# Shaping a minibinder against a DUF306 protein

The target is a DUF306 domain-containing protein from Hydrogenophaga, and the sequence used here may be just one domain of it.

Target sequence: MPLRTTRFFSIATLAIAGTLGACAASAPSPEPEPLWGSEWRLQSIAGQAALPQPAATLVFPQPGQVVGHGSCNRFSGAVEVEKDRLKFGPLMSTKMACPGGASEQESRYLGALQNAQRYEVQGDTLLIHAQGLDQPLRLVRTAPRK

The binder is a helical miniprotein of 74 residues.

Starting binder: SKEYLAEFLAEAIEDLLEHVRSGKLSKEDALERIAQMKDSLRDMAENHGFFSNPAIFRHFMGMLDDAEEKIRAQ

Predicted complex (target, then binder):
């Protein structure tokens, strides 16, 4: 009985394909997208929709710096980013009073930023996870200006 | 670039001066807010690696010092 008649086809191909499939399943998670140079508009705070106007914003113009608008006042400060960790330093603001719920939203927004711990970027969406919130801040990427 | 912080400070100072002039903010409250902004700049320099050139830090502190003089003059 020839030893090769029924076994040539099955040994080399199927075993190698199965092994390759198993190895591919162990790929590490990708690094988070860098924030520097990005611009964002607040969509919601812990599932509560943000005011449509005035827009609250978050801008990372260069490493270590953050600026934005809280719907009432502009703000600026330091930010530390390490992998998916995110921590804001003190945020400078004039803290003027505004009508129409803008002051209340700004207080919630800046307060959540002060408690930020981690972030994720999913295409045009930025999620910021903050201590004490059961859902993240959700922000949408703004189009680059020409 | 540092232009964002310069722009922020210039606009914040103009807003404070306008609110003092219009009576919407007291001189004392405006001076306190400038003092808080100075503290934030010091924190950025000391704890977050900002202003490797100390002349830049002094420039921003000078902007806030000038604002204090203008507030006191109103």
């Amino acid at each position: 009985m020839p030893l090769r008649t029924t076994r040539f086809f099955s040994i080399a191909t199927l075993a190698i394909a199965g092994t390759l499939g198993a190895c591919a399943a162990s790929a590490p998670s990708p690094e988070p997208e860098p924030l520097w140079g990005s611009e964002w508009r607040l969509q919601s705070i812990a599932g509560q929709a943000a005011l449509p106007q005035p827009a609250a914003t978050l801008v990372f113009p260069q490493p270590g710096q953050v600026v934005g608008h809280g719907s009432c006042n502009r703000f600026s400060g330091a930010v530390e980013v390490e992998k998916d960790r995110l921590k804001f330093g003190p945020l400078m603001s004039t803290k003027m009073a505004c009508p129409g719920g803008a002051s209340e939203q700004e207080s919630r927004y800046l307060g959540a930023l002060q408690n930020a711990q981690r972030y994720e970027v999913q295409g045009d969406t930025l999620l910021i996870h903050a201590q004490g919130l059961d859902q993240p801040l959700r922000l949408v990427r703004t189009a680059p200006r020409k | 670039s540092k232009e964002y912080l310069a722009e922020f400070l210039a606009e914040a100072i103009e807003d404070l001066l306008e609110h003092v002039r219009s009576g919407k903010l007291s001189k004392e409250d405006a001076l306190e807010r400038i003092a808080q902004m100075k503290d934030s700049l010091r924190d950025m320099a000391e704890n977050h690696g900002f202003f490797s050139n100390p002349a830049i830090f002094r420039h921003f502190m000078g902007m806030l010092d000038d604002a204090e003089e203008k507030i006191r003059a109103q």

The site on the target combines strands, including Arg74 to Ala78 and Glu80, with loops around Pro61 and from Gly89 to Met96. The starting binder lays its first two helices across this surface.

All structures and binding outcomes here are computed by a model, and none is measured. Each design edits the incumbent, the best binder so far.

## Where the binder meets the strands and loops

Q: Is a design with Asp15 to Ser and Met44 to Lys predicted to be better, worse or tied?

A: Far worse. In the incumbent, Asp15 in helix 1 grazes the target's Met96, while Met44 in helix 2 brushes its Gly77, Ala78 and Met92. The edited binder cannot be placed reliably. A lysine charge may suit that nonpolar patch poorly, but the two edits cannot be separated.

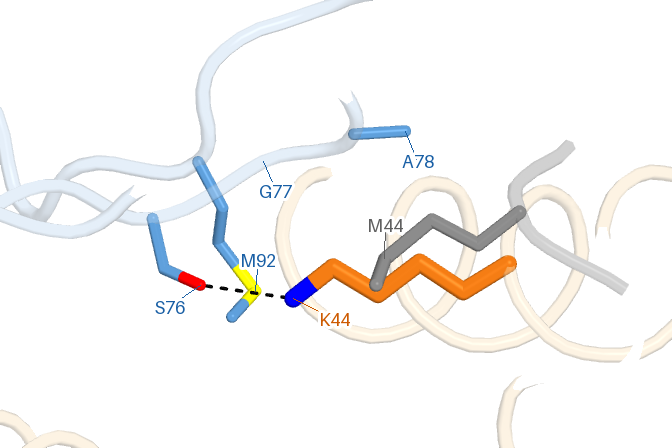
Met44 to Lys near the target's Gly77, Ala78 and Met92, with the old side chain gray, the new one orange and target residues blue. Each close-up shows one of several predicted models, with close polar atoms joined by dashes; only those that persist from model to model count as bonds in the text.

Q: If we edit His48 to Asp, does the binder hold on any differently?

A: Yes, it is predicted to lose hold. His48, in helix 2, rests on the target's Ala78 and hydrogen-bonds to its Glu80. No dependable pose emerges with aspartate, whose negative charge plausibly repels that glutamate.

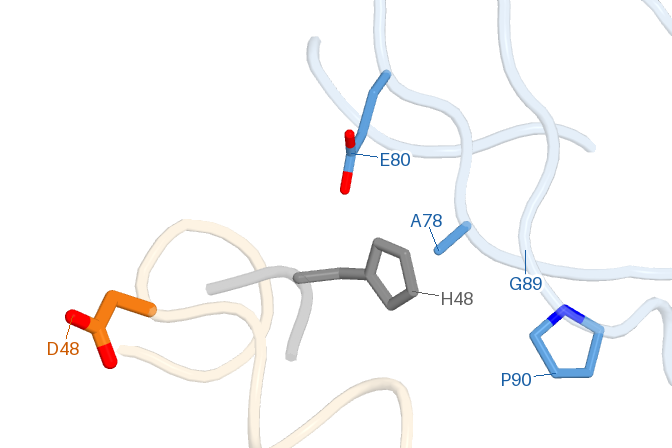
His48 to Asp, overlaid on the incumbent's pose, with the target's Ala78, Glu80, Gly89 and Pro90.

Q: Does Leu5 to Tyr retain, exceed or fall short of the incumbent's predicted binding?

A: It falls short. Leu5, early in helix 1, lightly meets the target's Gln65, Ser76 and Met92. The larger, more polar tyrosine may not fit there, though the new pose is too uncertain to tell.

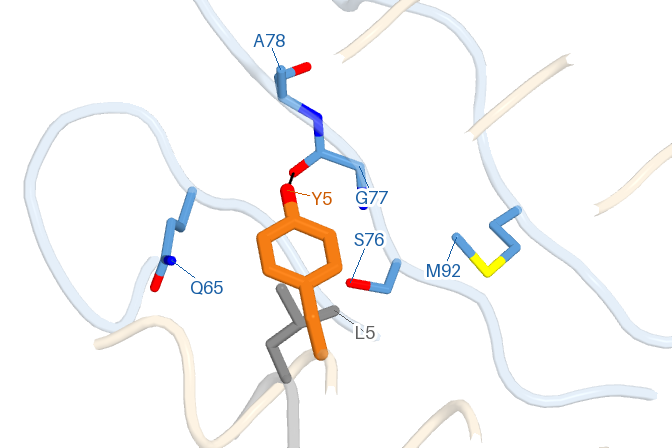
Leu5 to Tyr beside the target's Gln65, Ser76 and Met92.

Q: How does Arg33 to Met rate: better, worse or a tie?

A: Worse, by prediction. Arg33 reaches from helix 2 to hydrogen-bond with the backbone of the target's Thr94. A methionine side chain cannot donate that bond, which may be why the model finds no clear placement.

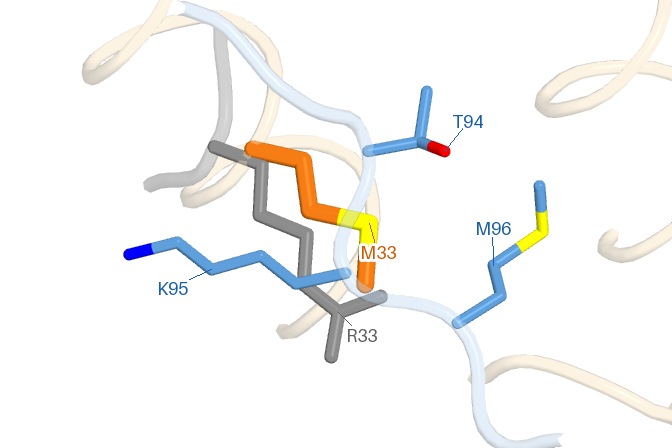
Arg33 to Met beside the target's Thr94, Lys95 and Met96.

Q: Does editing Arg33 to Asp change the modelled hold?

A: Not really. Asp33 gives up the bond to the target's Thr94, but lies against its Thr94 and Lys95 and bonds to the latter's backbone. The binder's Gln36 and Met37 gain contacts, while its Asp43 leaves the target's Pro90 and its His48 loses the bond to the target's Glu80. These changes may cancel, and the starting binder remains the incumbent.

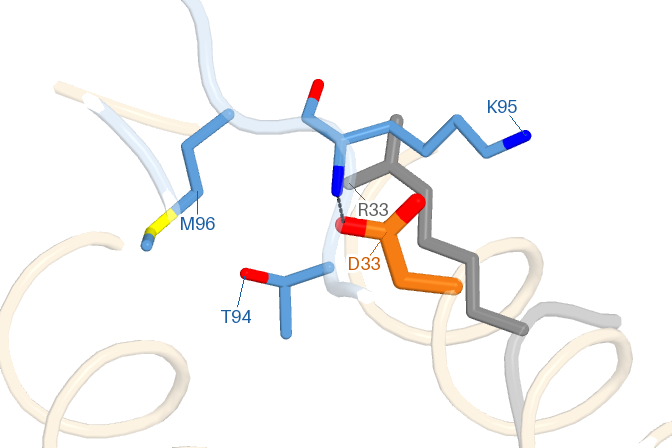
Arg33 to Asp with the target's Thr94, Lys95 and Met96.

Q: With His19 to Phe and Phe50 to Glu, does predicted binding match, exceed or trail the incumbent's?

A: It trails badly. His19 in helix 1 sits against the target's Met96, and Phe50, in a binder loop, covers the target's Gly64, Gln65 and Ala78. The design has no trustworthy pose. Replacing that aromatic cover with a charge could be costly, but either edit may be responsible.

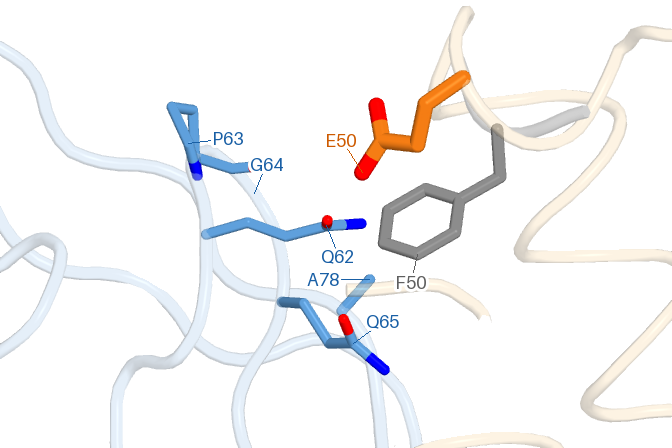
Phe50 to Glu, overlaid on the incumbent's pose, near the target's Gly64, Gln65 and Ala78.

Q: Better, worse or tied: where does Leu16 to Val land?

A: It is predicted to be worse. Leu16 in helix 1 leans on the target's Thr94 and Met96. Valine is shorter and less comfortable in a helix, and either trait might matter, but its contacts cannot be modelled with confidence.

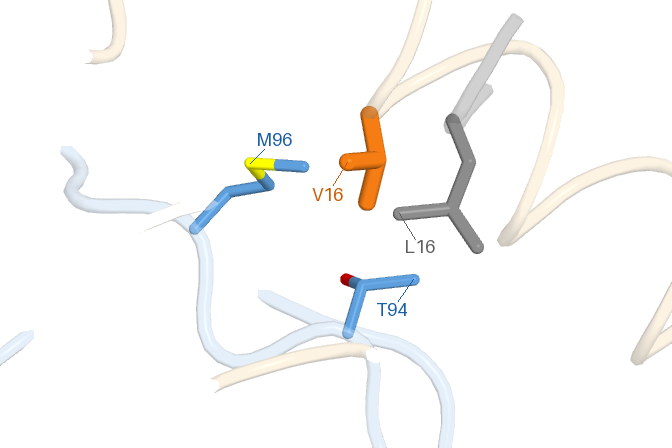
Leu16 to Val facing the target's Thr94 and Met96.

## Around the target's Pro90 and Thr94

Q: If Ser40 to Pro goes in, does the binder grip any differently?

A: Yes, it is predicted to hold better. Ser40 in helix 2 touches the target's Met92, whereas proline reaches both its Met92 and Pro90. The binder's Met44 also settles on the target's Gly77, though the binder's Leu41 leaves Met92. Proline often strains a helix, but its nonpolar ring seems to suit this patch. This design becomes the incumbent.

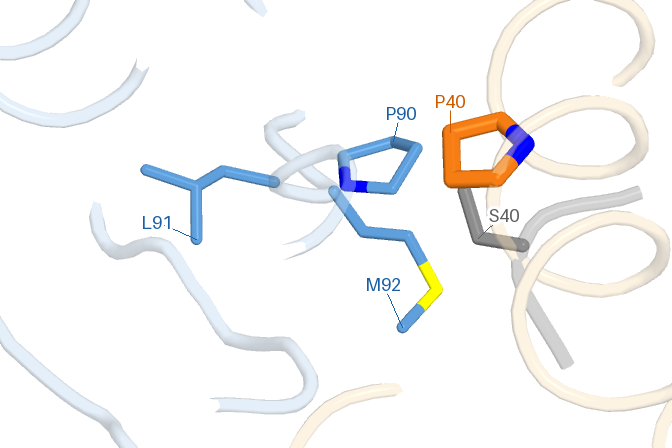
Ser40 to Pro beside the target's Pro90, Leu91 and Met92.

Q: Does Asp43 to Tyr keep, raise or lower the computed binding?

A: It keeps it about level. Asp43 in helix 2 already meets the target's Pro90. Tyrosine adds the neighbouring Gly89, and the binder's Leu41 regains the target's Met92. The extra contact brings no clear benefit, and the edit is not kept.

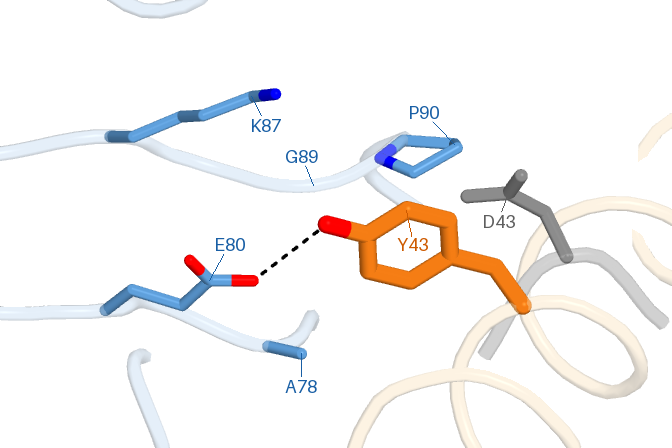
Asp43 to Tyr near the target's Lys87, Gly89 and Pro90.

Q: Is Ala12 to Ile better, worse or a tie in the prediction?

A: Worse. Ala12 in helix 1 only skims the target's Thr94. Isoleucine presses against it, but the binder's Ser1 loses its backbone bond to the target's Gln65, and its Leu5 leaves the target's Met92. The added bulk may shift the helix.

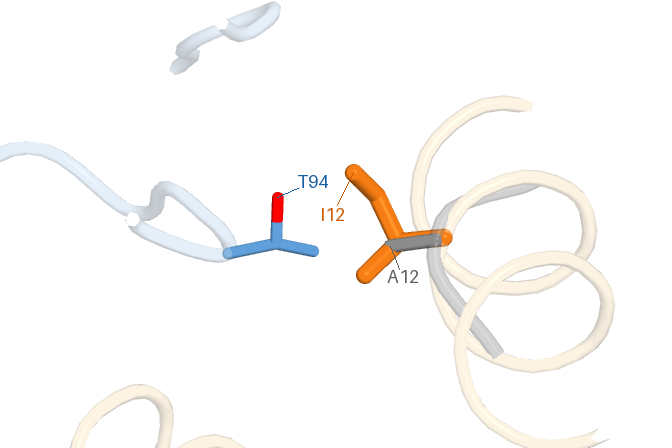
Ala12 to Ile opposite the target's Thr94.

Q: With His48 to Phe swapped in, does the hold change?

A: Yes, the predicted hold is far stronger. In the incumbent, histidine touches and hydrogen-bonds to the target's Glu80. Phenylalanine forgoes the bond and spreads over the target's Ala78, Glu80, Phe88 and Gly89. The binder's Leu41 and Met44 also pick up the target's Met92 and Pro90, respectively. Broad nonpolar packing appears to be worth more here than the polar bond. This design takes over, carrying Pro40 and Phe48.

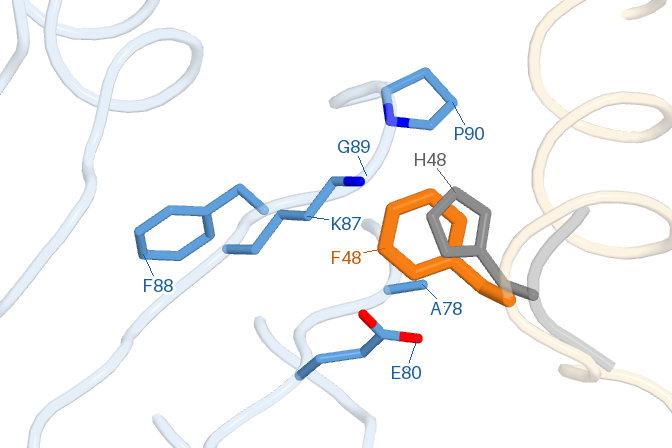
His48 to Phe among the target's Ala78, Glu80, Phe88 and Gly89.

## Along the binder's first helix

Q: Does His19 to Asn retain, exceed or fall short of the incumbent's modelled binding?

A: It falls far short. Histidine lies against the target's Met96, while asparagine finds no lasting contact, although the binder's Leu9 gains the target's Met92. A small polar amide is probably a poor substitute for the histidine ring against methionine.

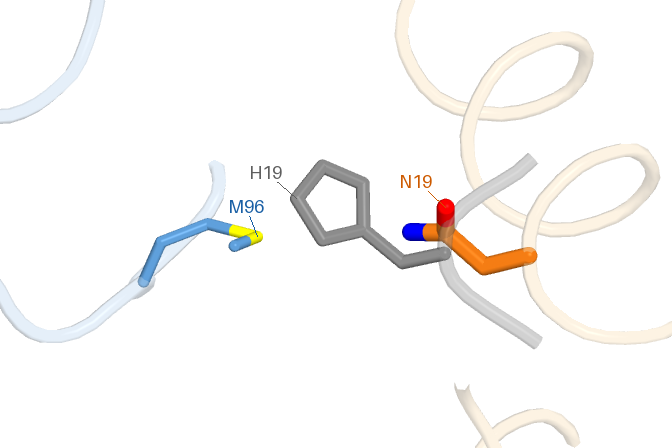
His19 to Asn next to the target's Met96.

Q: Which label fits Ala12 to Leu: better, worse or tie?

A: Worse, by a large predicted margin. Leucine turns alanine's faint touch on the target's Thr94 into full contact, but the binder's Leu16 loses that threonine and its Leu25 loses the target's Met96. As with isoleucine, a bigger side chain seems to displace other contacts.

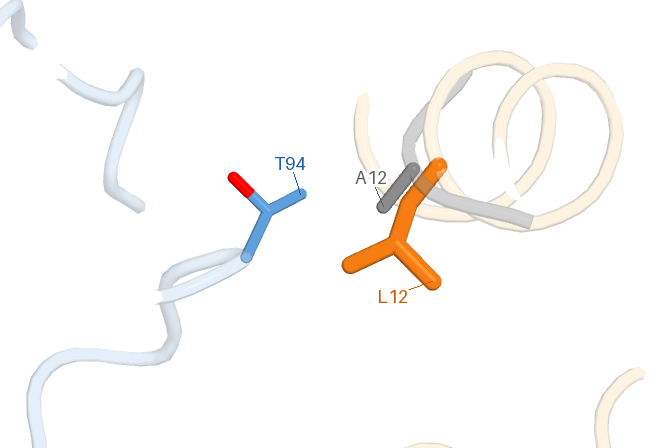
Ala12 to Leu opposite the target's Thr94.

Q: If Leu5 to Met and Phe8 to Leu come together, does the binder hold differently?

A: Yes, it is predicted to hold far less well. Met5 keeps the target's Met92 and adds its Ser76. Phe8 spans the target's Arg74, Phe75, Ser76 and Met92, and Leu8 trades Ser76 for Ser93. The binder's Tyr4 moves from the target's Pro61 and Gln62 onto the strands, and its Leu16 loses the target's Thr94. Losing the broad ring may reseat the helix, but neither edit is tested alone.

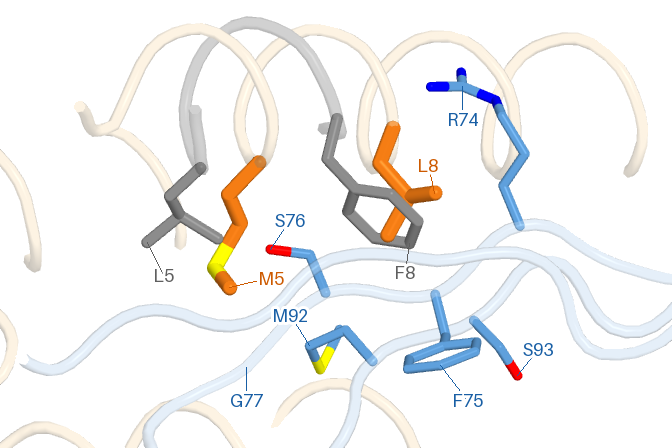
Phe8 to Leu and Leu5 to Met with the target's Arg74, Phe75, Ser76, Met92 and Ser93.

Q: Does Leu16 to Phe equal, surpass or trail the incumbent in expected binding?

A: It trails. Both side chains meet the target's Thr94 and Met96. With the ring present, the binder's Phe8 gains the target's Ser93, but the binder's Leu25 leaves Met96 and its Arg33 loses the bond to Thr94. Together with the valine result, this suggests a space sized for leucine.

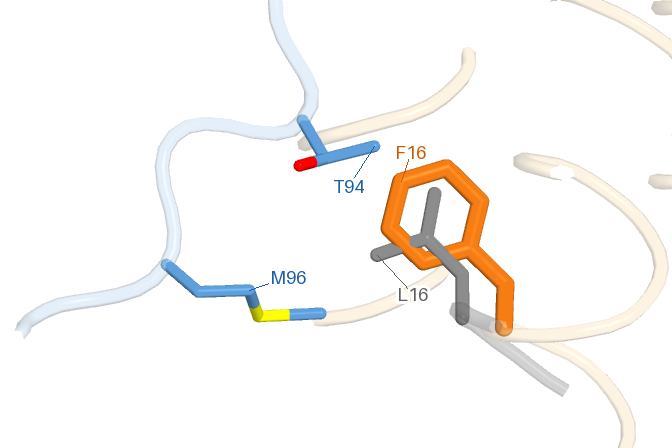
Leu16 to Phe facing the target's Thr94 and Met96.

## Along the binder's second helix

Q: Does Met44 to Phe come out better, worse or tied?

A: Far worse in the model. Both residues contact the target's Gly77, Ala78, Pro90 and Met92, and the binder's Arg33 even gains a bond to the backbone of the target's Lys95. The contacts do not explain the drop, though a rigid ring may fit less well than flexible methionine.

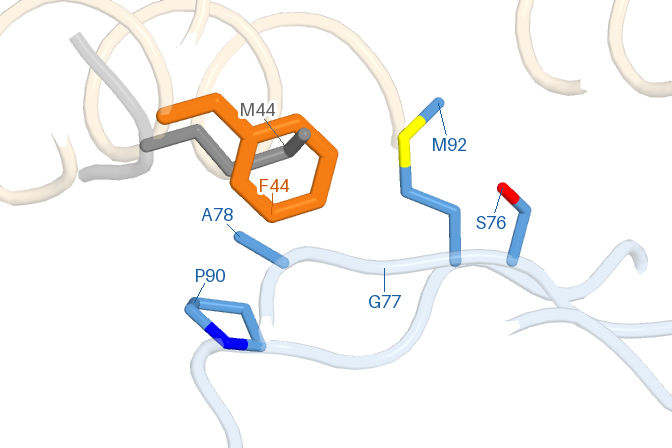
Met44 to Phe among the target's Gly77, Ala78, Pro90 and Met92.

Q: Do Arg33 to Asn and Met37 to Glu together alter the binder's hold?

A: Yes, the predicted hold is much weaker. Position 33 exchanges the target's Thr94 and Met96 for contact with its Lys95, including a bond to the backbone. Met37 just reaches the target's Met92, whereas Glu37 rests on it and bonds to the backbone of the adjacent Ser93. The binder's Pro40 loses the target's Pro90. A charge beside methionine may be unfavorable, but neither edit is isolated.

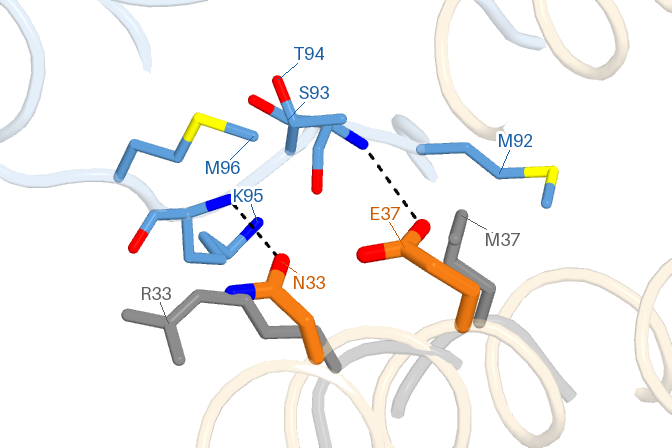
Arg33 to Asn and Met37 to Glu along the target's loop from Met92 to Met96.

Q: With Asp43 to Glu and Lys70 to Arg, does the design retain, exceed or fall short of the incumbent's predicted binding?

A: It exceeds it. Glu43 touches the target's Pro90 as aspartate does, and position 70 in helix 3 has no persistent target contact before or after. The binder's Met37 gains the target's Thr94. Glutamate generally suits helices better than aspartate, but the contacts explain little and neither edit can take sole credit. Both are kept.

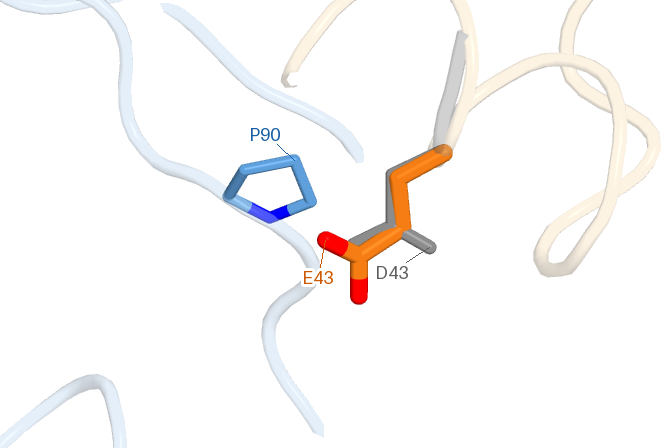
Asp43 to Glu beside the target's Pro90.

## The whole interface

The best design carries Ser40 to Pro, Asp43 to Glu, His48 to Phe and Lys70 to Arg. It is predicted to bind far better than the starting binder, with a confidently modelled interface.

Final binder: SKEYLAEFLAEAIEDLLEHVRSGKLSKEDALERIAQMKDPLREMAENFGFFSNPAIFRHFMGMLDDAEERIRAQ

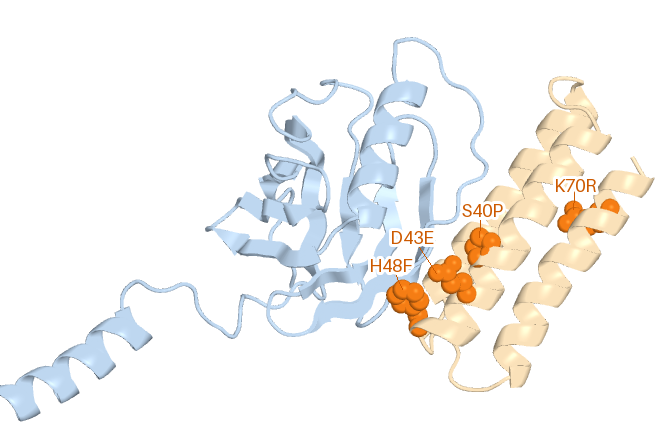
The final complex, with the target pale blue, the binder pale orange and side chains that differ from the start as orange spheres.

The predictions favor fitted nonpolar packing from helix 2 onto the target's Ala78, Pro90 and Met92: compact proline at 40, flexible methionine at 44 and phenylalanine at 48, the largest single-edit gain. They also favor Glu43 and Arg70 as a pair. At binder position 33, arginine and aspartate both bond to the target's loop backbone and fare alike, although such a bond does not rescue Asn33 paired with Glu37.

In helix 1, they favor small Ala12 and medium-sized Leu16 by the target's Thr94, and His19 against its Met96. The best design also keeps Leu5, the salt bridge from Glu11 to the target's Arg74, and the rings of Phe8 and Phe50, though the bridge is untested and those rings are replaced only in paired edits.

The predictions argue against extra bulk at binder positions 5, 12, 16 and 44, shorter side chains at 16 and 19, methionine at 33 and aspartate at 48. Less certainly, they also discourage charges at 37, 44 and 50.